# Substitutions in a nanobody directed at trigger factor

The target was the FKBP-type peptidyl-prolyl isomerase domain of trigger factor, a protein-folding chaperone, from Anaplasma phagocytophilum.

Target sequence: GDRVTISYRSAFKGKALRGGSAQGFTFVLGKGQLLEQFERQIVGMKKGESKEFKLEFPLDYMAKHFAGKEVDMHVTVERLSVKDEI

Starting nanobody (VHH) sequence: QVQLVESGGGLVRPGGSLRLSCAASGSDLEIDSMGWYRQAPGKQRELVARIGEDGTANYADSVKGRFTISRDNAKNAVYLQMNSLKPEDTAVYYCNARLISIHADEYWGQGTQVTVSS

Folding the sequences together gives this model.
Amino acid sequence: GDRVTISYRSAFKGKALRGGSAQGFTFVLGKGQLLEQFERQIVGMKKGESKEFKLEFPLDYMAKHFAGKEVDMHVTVERLSVKDEI
Amino acid sequence: QVQLVESGGGLVRPGGSLRLSCAASGSDLEIDSMGWYRQAPGKQRELVARIGEDGTANYADSVKGRFTISRDNAKNAVYLQMNSLKPEDTAVYYCNARLISIHADEYWGQGTQVTVSS
Repeated sequence: GDRVTISYRSAFKGKALRGGSAQGFTFVLGKGQLLEQFERQIVGMKKGESKEFKLEFPLDYMAKHFAGKEVDMHVTVERLSVKDEI
Repeated sequence: QVQLVESGGGLVRPGGSLRLSCAASGSDLEIDSMGWYRQAPGKQRELVARIGEDGTANYADSVKGRFTISRDNAKNAVYLQMNSLKPEDTAVYYCNARLISIHADEYWGQGTQVTVSS
């Protein structure tokens, strides 16, 4: 999958969440590094593009701090690197 | 970047005890939970015990009553007291840390061997 670098921030009921932001986080699409619905929002975004959306965490999410919450997300794609692999 | 360093493994007789230790190091380290997993030859890695930031612990059924997990939040350290050890507890034990992060940030140690044998 494609290699993507993002920055994001989040809010729950209007307040910033602990651990709810990142600058320059790099991951590979399709490797399970993010929640599937989070990855789905990033697919098709271009370098420099920002997007706002709601992200709902399952009740059994691994980081208990976020489990069962619906957060408001603001994400920016900083870099995209396309791999030959499918 | 987070490093996990395990210690305390070794060879022990059935019925004996061992205490495993694991410390996390790195900058801006905020840990949601820490745990111990084990992998015996030919088997998949399995959860042994996990402890959250608030001290709530969960155990695999096979170790309940024999193992106790504890955590020192100030040191970012986790411990596993293993009592009444059995041959079936023989495995490589891995420390795991999950950070407070939306992008599911998780780290593993290199593992420490525990062997329970006569």

The site comprised an aromatic-rich surface, including the target's Tyr8, Phe25, Phe38, Phe57 and Phe66, bordered by loops carrying Arg18, Gln33 and Met62. Residues are numbered sequentially along each chain, not by an antibody scheme. Every structure and binding effect described here was predicted by computation, not measured. Each trial made one substitution in the baseline, the best design up to that point.

## Trial 1: Alanine 104 to arginine

Ala104, in the binder's CDR3 loop, packed against the target's Met62. The computed verdict on arginine was improved binding, and the variant became the baseline.

Arg104 kept that packing, hydrogen-bonded to the backbone of the target's Gly32 and Leu34, and met Gln33 through packing and a backbone-to-backbone hydrogen bond. The binder's Asp32 also gained contacts with the target's Lys64 and His65. Arginine's long reach and hydrogen-bond donors probably suited the exposed backbone of the Gly32 loop.

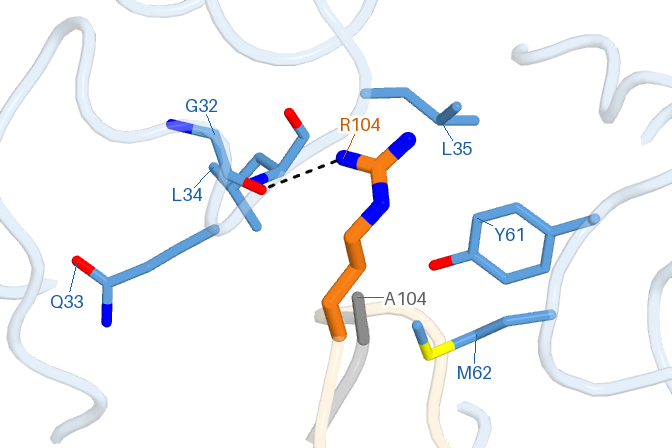
Alanine 104 (gray) to arginine (orange), with the target's Gly32, Gln33, Leu34 and Met62 among the residues in blue. Here and below, any dashes link polar atoms that lie close in one sampled model; only those that persist from model to model count as bonds in the text.

## Trial 2: Glutamate 53 to valine

Glu53, in CDR2, formed a salt bridge with the target's Arg18. In silico, the valine variant's affinity declined relative to the baseline.

Val53 made no stable contact, and packing against the target's Met62 and Lys64 was lost elsewhere. A short, uncharged side chain could not replace the salt bridge, which likely accounted for the decline.

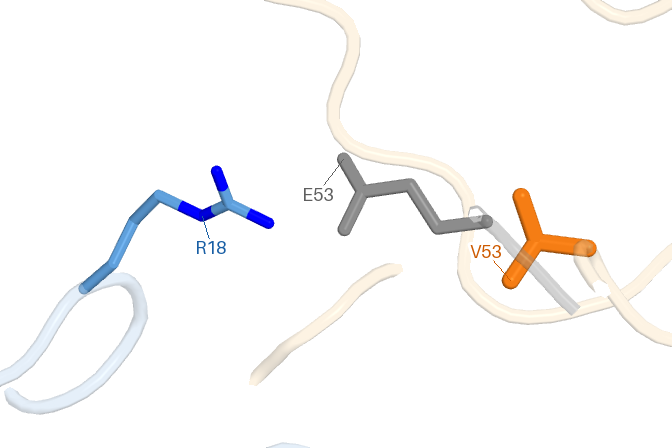
Glutamate 53 to valine, with the target's Arg18.

## Trial 3: Isoleucine 102 to methionine

Ile102, in CDR3, sat among the target's Tyr8, Gly20, Phe38, Phe57, Phe66 and Met73, while its backbone hydrogen-bonded to Gly19 and Tyr61. Predicted binding worsened with methionine.

Met102 reached the target's Ser10 and Val71 but lost Gly20, Phe38 and the bond to Gly19. The binder's His103 also lost its backbone bond to the target's Tyr8. This hydrophobic pocket seemed to prefer a compact, branched shape to a longer, flexible one.

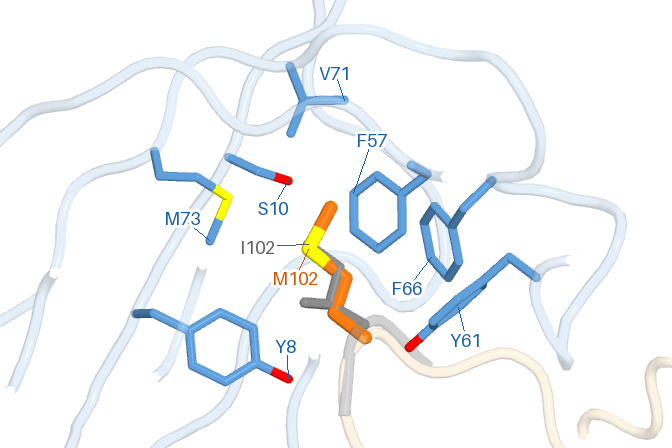
Isoleucine 102 to methionine, with the target's Tyr8, Ser10, Phe57, Phe66, Val71 and Met73.

## Trial 4: Glutamate 53 to aspartate

Aspartate preserved the charge with which the binder's Glu53 paired with the target's Arg18. The variant was predicted to bind less tightly than the baseline.

Asp53 held no lasting contact, and the binder's Asp32 lost its bond to the target's His65 backbone. Being one methylene shorter, aspartate probably fell short of Arg18. Together with valine, it suggested that this position needed both charge and reach.

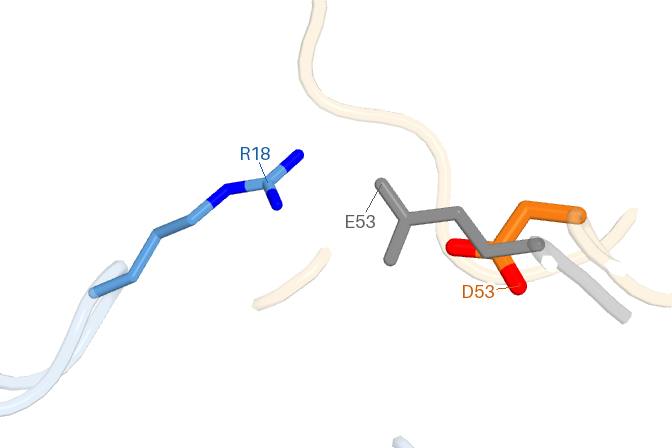
Glutamate 53 to aspartate, with the target's Arg18.

## Trial 5: Serine 101 to alanine

Ser101, in CDR3, only grazed the target's Tyr8, Gly19, Tyr61, Ala63 and Phe66. For alanine, the modelled verdict was reduced binding.

Ala101 no longer brushed Tyr8, and the binder's Asp32 again lost its bond to the target's His65. The serine hydroxyl may have helped to shape the loop, although such faint contacts offered little evidence.

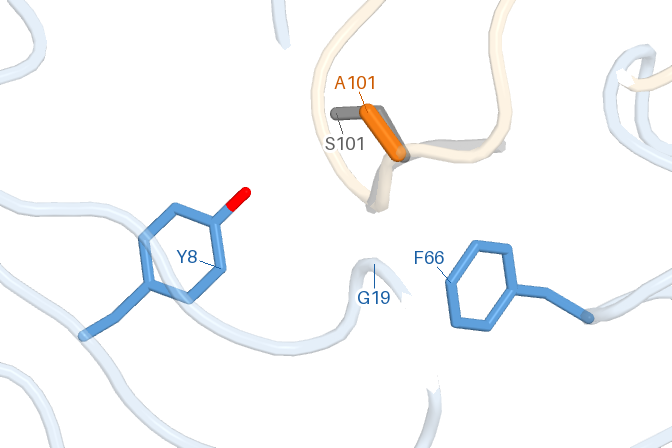
Serine 101 to alanine, with the target's Tyr8, Gly19 and Phe66.

## Trial 6: Serine 101 to arginine

Arginine put a long, charged side chain in place of the binder's lightly contacting Ser101. Computed affinity fell below that of the baseline.

Arg101 found no new partner and no longer grazed the target's Tyr8, while the binder's Glu106 lost its packing on the target's Met62. The added length apparently offered nothing to make up for the serine.

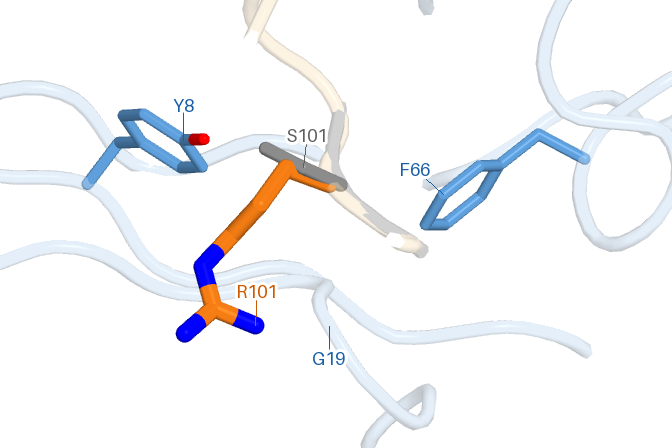
Serine 101 to arginine, with the target's Tyr8, Gly19 and Phe66.

## Trial 7: Isoleucine 100 to histidine

Ile100, in CDR3, packed against the target's Arg18, His65 and Phe66. With histidine, predicted binding worsened sharply.

The complex could not be modelled reliably, so no new contacts could be assigned. A rigid, polar ring may have fitted poorly where an aliphatic chain had rested.

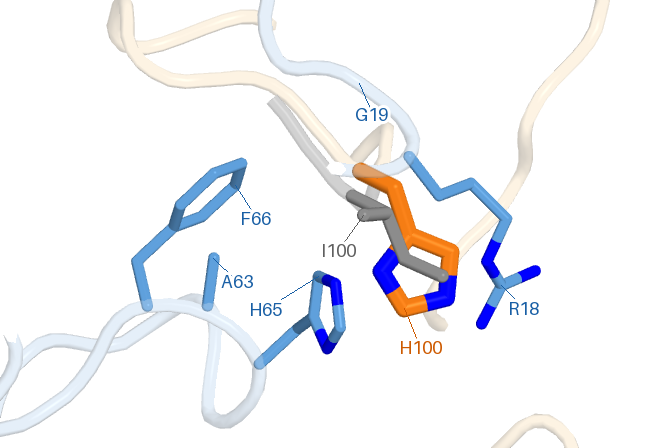
Isoleucine 100 to histidine, with the target's Arg18, His65 and Phe66.

## Trial 8: Serine 101 to asparagine

The binder's Ser101, which skimmed the target near Tyr8 and Gly19, was exchanged for a somewhat larger polar residue. The variant was expected to bind less tightly than the baseline.

Asn101 touched the target only faintly and no longer met Tyr8, although the binder's Arg104 gained packing on the target's Leu35. The contacts did not clearly explain the decline, but polarity alone seemed insufficient.

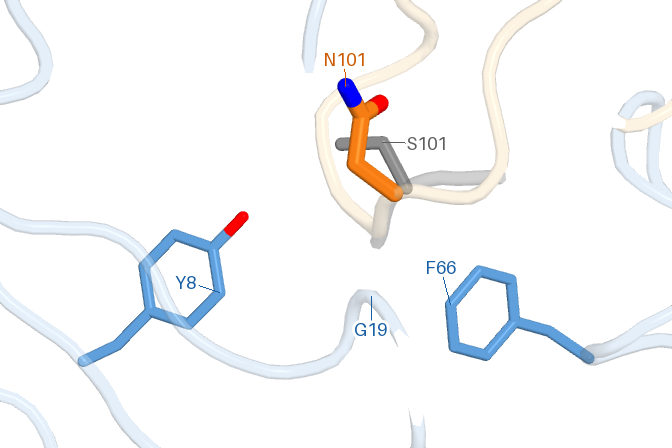
Serine 101 to asparagine, with the target's Tyr8, Gly19 and Phe66.

## Trial 9: Serine 101 to tyrosine

Tyrosine kept a hydroxyl but added a ring where the binder's Ser101 lay close to the target's Tyr8, Gly19 and Phe66. The predicted verdict was greatly reduced binding.

No dependable pose emerged. The ring may have been too bulky for this part of the loop, so a lightly contacting residue did not necessarily mark free space.

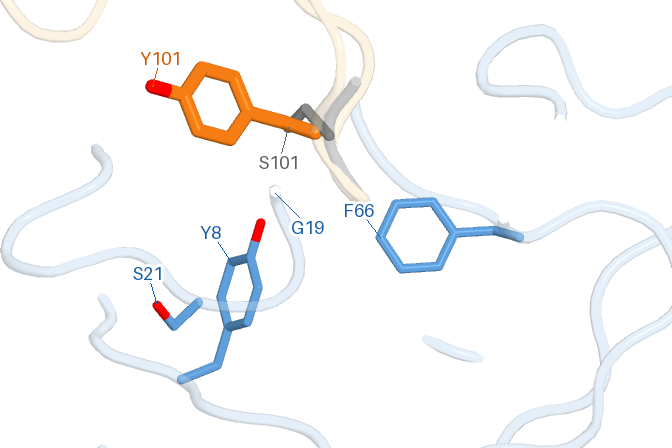
Serine 101 to tyrosine, with the target's Tyr8, Gly19, Ser21 and Phe66.

## Trial 10: Isoleucine 100 to glutamine

Glutamine replaced the binder's Ile100, which lay against the target's Arg18, His65 and Phe66. In silico, affinity declined relative to the baseline.

Gln100 hydrogen-bonded to Arg18 but gave up the packing. The binder's Asp32 and Glu106 also lost contacts with the target's Lys64, His65 and Met62. As with histidine, a polar group appeared to be a poor exchange for hydrophobic contact.

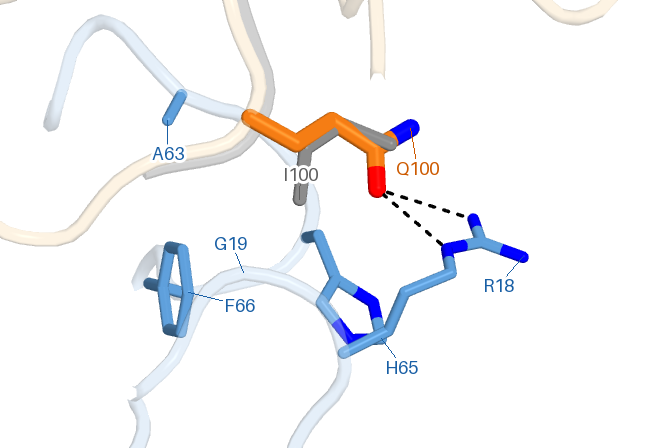
Isoleucine 100 to glutamine, with the target's Arg18, His65 and Phe66.

## Trial 11: Aspartate 105 to tyrosine

Asp105, in CDR3, had only marginal contact with the target's Met62. Modelled binding worsened with tyrosine.

Tyr105 packed on the target's Phe25 and Gln33. The binder's Asp28 gained contacts with the target's Ala22 and Gln23, and its Ser101 hydrogen-bonded to the target's Tyr8. However, the binder's Asp32 lost its hold on the target's Ala63 and Lys64. The ring may have drawn the nanobody toward one edge of the site at the expense of the other.

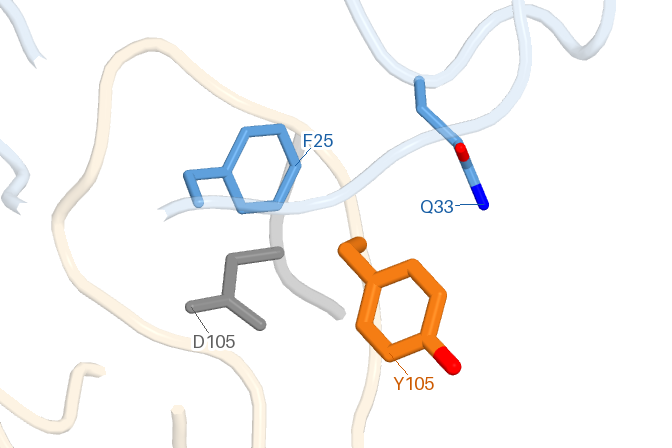
Aspartate 105 to tyrosine, with the target's Phe25 and Gln33.

## Trial 12: Arginine 104 to glycine

The binder's Arg104 engaged the target's loop from Gly32 to Leu34 and packed on Met62. The glycine variant was predicted to bind far less tightly than the baseline.

Its placement on the target was uncertain. Glycine removed the whole side chain and probably loosened CDR3, consistent with arginine acting as an anchor.

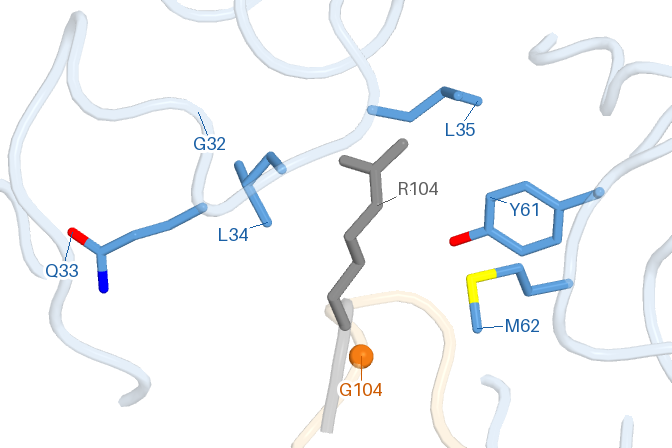
Arginine 104 to glycine, with the target's Gly32, Gln33, Leu34 and Met62.

## Trial 13: Isoleucine 100 to methionine

An unbranched thioether replaced the binder's Ile100 against the target's Arg18, His65 and Phe66. The computed verdict was improved binding, and this variant, still carrying Arg104, became the baseline.

Met100 packed on the same residues, so the contacts alone did not explain the gain. Unlike histidine and glutamine, methionine remained hydrophobic, and its flexibility may have allowed a closer fit than isoleucine achieved.

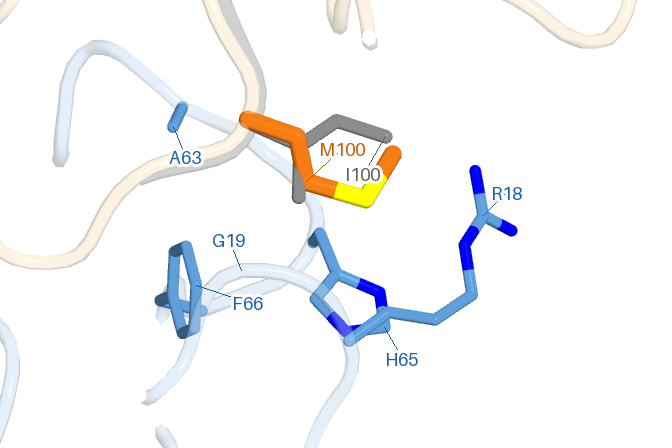
Isoleucine 100 to methionine, with the target's Arg18, His65 and Phe66.

## Trial 14: Serine 101 to asparagine, beside Met100

Asparagine was tried on the new baseline, where the binder's Ser101 still lightly touched the target around Tyr8 and Gly19. Predicted affinity declined relative to that baseline.

Asn101 made only faint contacts, while the binder's Ile102, His103 and Arg104 lost hydrogen bonds to the target's Gly19, Tyr8 and Leu34, respectively. Since smaller and larger replacements alike had fared worse, serine may have supported the conformation that aligned its neighbours.

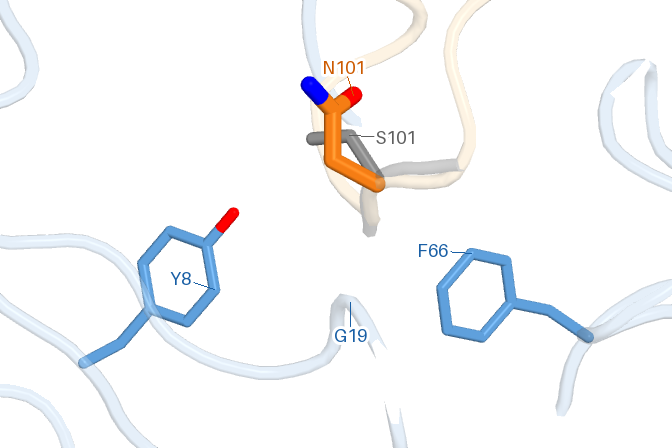
Serine 101 to asparagine, with the target's Tyr8, Gly19 and Phe66.

## Trial 15: Isoleucine 102 to tyrosine

The binder's Ile102 occupied the pocket lined by the target's Tyr8, Phe38, Phe57, Phe66 and Met73. With tyrosine, predicted binding worsened greatly.

Modelling gave no trustworthy arrangement of the complex. The pocket probably could not accommodate a large ring with a polar tip, in keeping with the shape preference suggested by methionine.

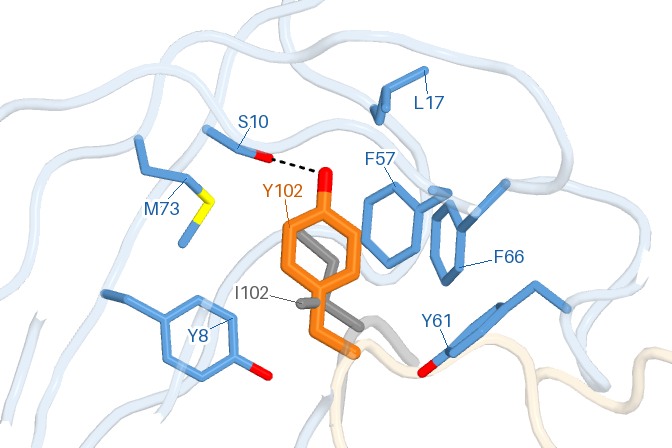
Isoleucine 102 to tyrosine, with the target's Tyr8, Phe57, Phe66 and Met73.

## Trial 16: Histidine 103 to tryptophan

His103, in CDR3, packed on the target's Phe25 and hydrogen-bonded to Tyr8 through both side chain and backbone. The tryptophan variant was expected to bind less tightly than the baseline.

Trp103 packed broadly on the target's Ile6, Tyr8, Phe25, Phe27, Gln33 and Leu34. It kept a hydrogen bond to Tyr8, but its backbone now bonded to Tyr61. The binder's Ile102 gained the target's Leu34 while losing Gly19, Gly20 and Met73. The larger ring likely shifted its neighbour in the pocket, offsetting the extra packing.

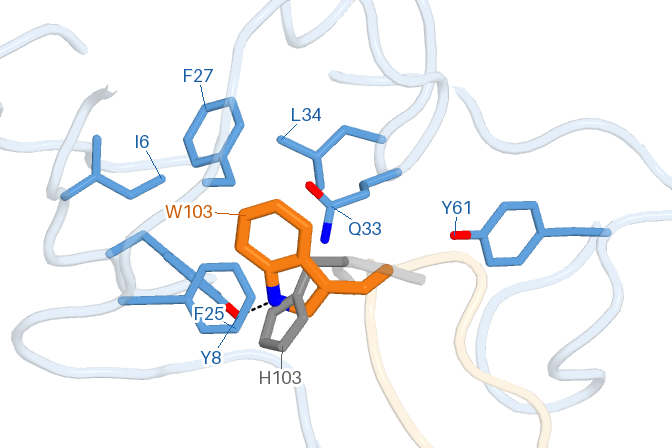
Histidine 103 to tryptophan, with the target's Ile6, Tyr8, Phe25, Phe27, Gln33 and Leu34.

## Trial 17: Leucine 99 to isoleucine

Leu99, in CDR3, just brushed the target's Ala63. The modelled verdict on isoleucine was improved binding, and the substitution was kept.

Ile99 touched Ala63 just as lightly, leaving the gain unexplained by contacts. Branching nearer the backbone may have steadied the loop.

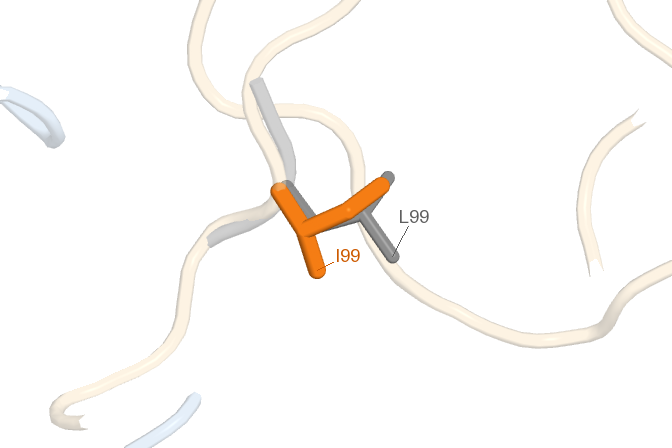
Leucine 99 to isoleucine, with no target residue near enough to be drawn.

## The final design

The best design combined alanine 104 to arginine, isoleucine 100 to methionine and leucine 99 to isoleucine. Its predicted binding was far better than that of the starting nanobody, although the modelled interface carried only moderate confidence.

Final sequence: QVQLVESGGGLVRPGGSLRLSCAASGSDLEIDSMGWYRQAPGKQRELVARIGEDGTANYADSVKGRFTISRDNAKNAVYLQMNSLKPEDTAVYYCNARIMSIHRDEYWGQGTQVTVSS

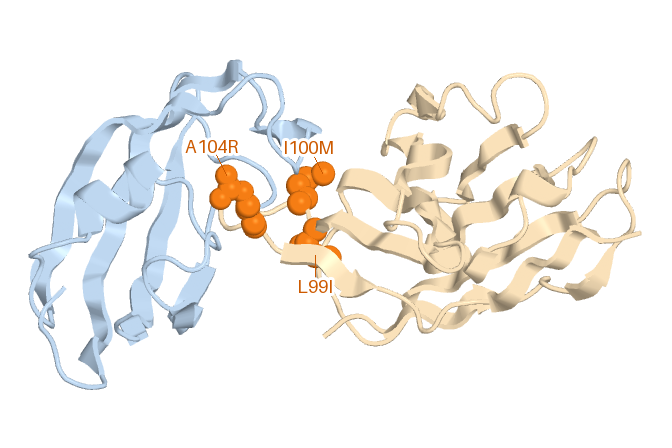
The final complex, with the target in pale blue, the binder in pale orange and the substituted side chains as orange spheres.

## What the predictions favored

CDR3 carried most of the interface. The predictions favored a compact, branched hydrophobe at binder position 102 for the target's aromatic pocket, and a flexible hydrophobe at 100 against the target's Arg18, His65 and Phe66. They favored histidine at 103 for bonding to the target's Tyr8, and arginine at 104 for reaching the backbone of its Gly32 and Leu34. Serine at 101 and isoleucine at 99 were preferred despite scant contact, possibly for loop shape.

At the rim, the binder's Glu53 supplied both charge and length for a salt bridge to the target's Arg18. The binder's Glu30 also paired with Arg18, and its Asp32 held the target's Ala63 to His65 segment, though neither was varied.

The predictions argued against polar residues at binder position 100, aromatic bulk at 101, 102 or 105, tryptophan at 103, methionine at 102, glycine at 104 and a shorter side chain at 53. Added contacts tended not to help when they displaced those already in place.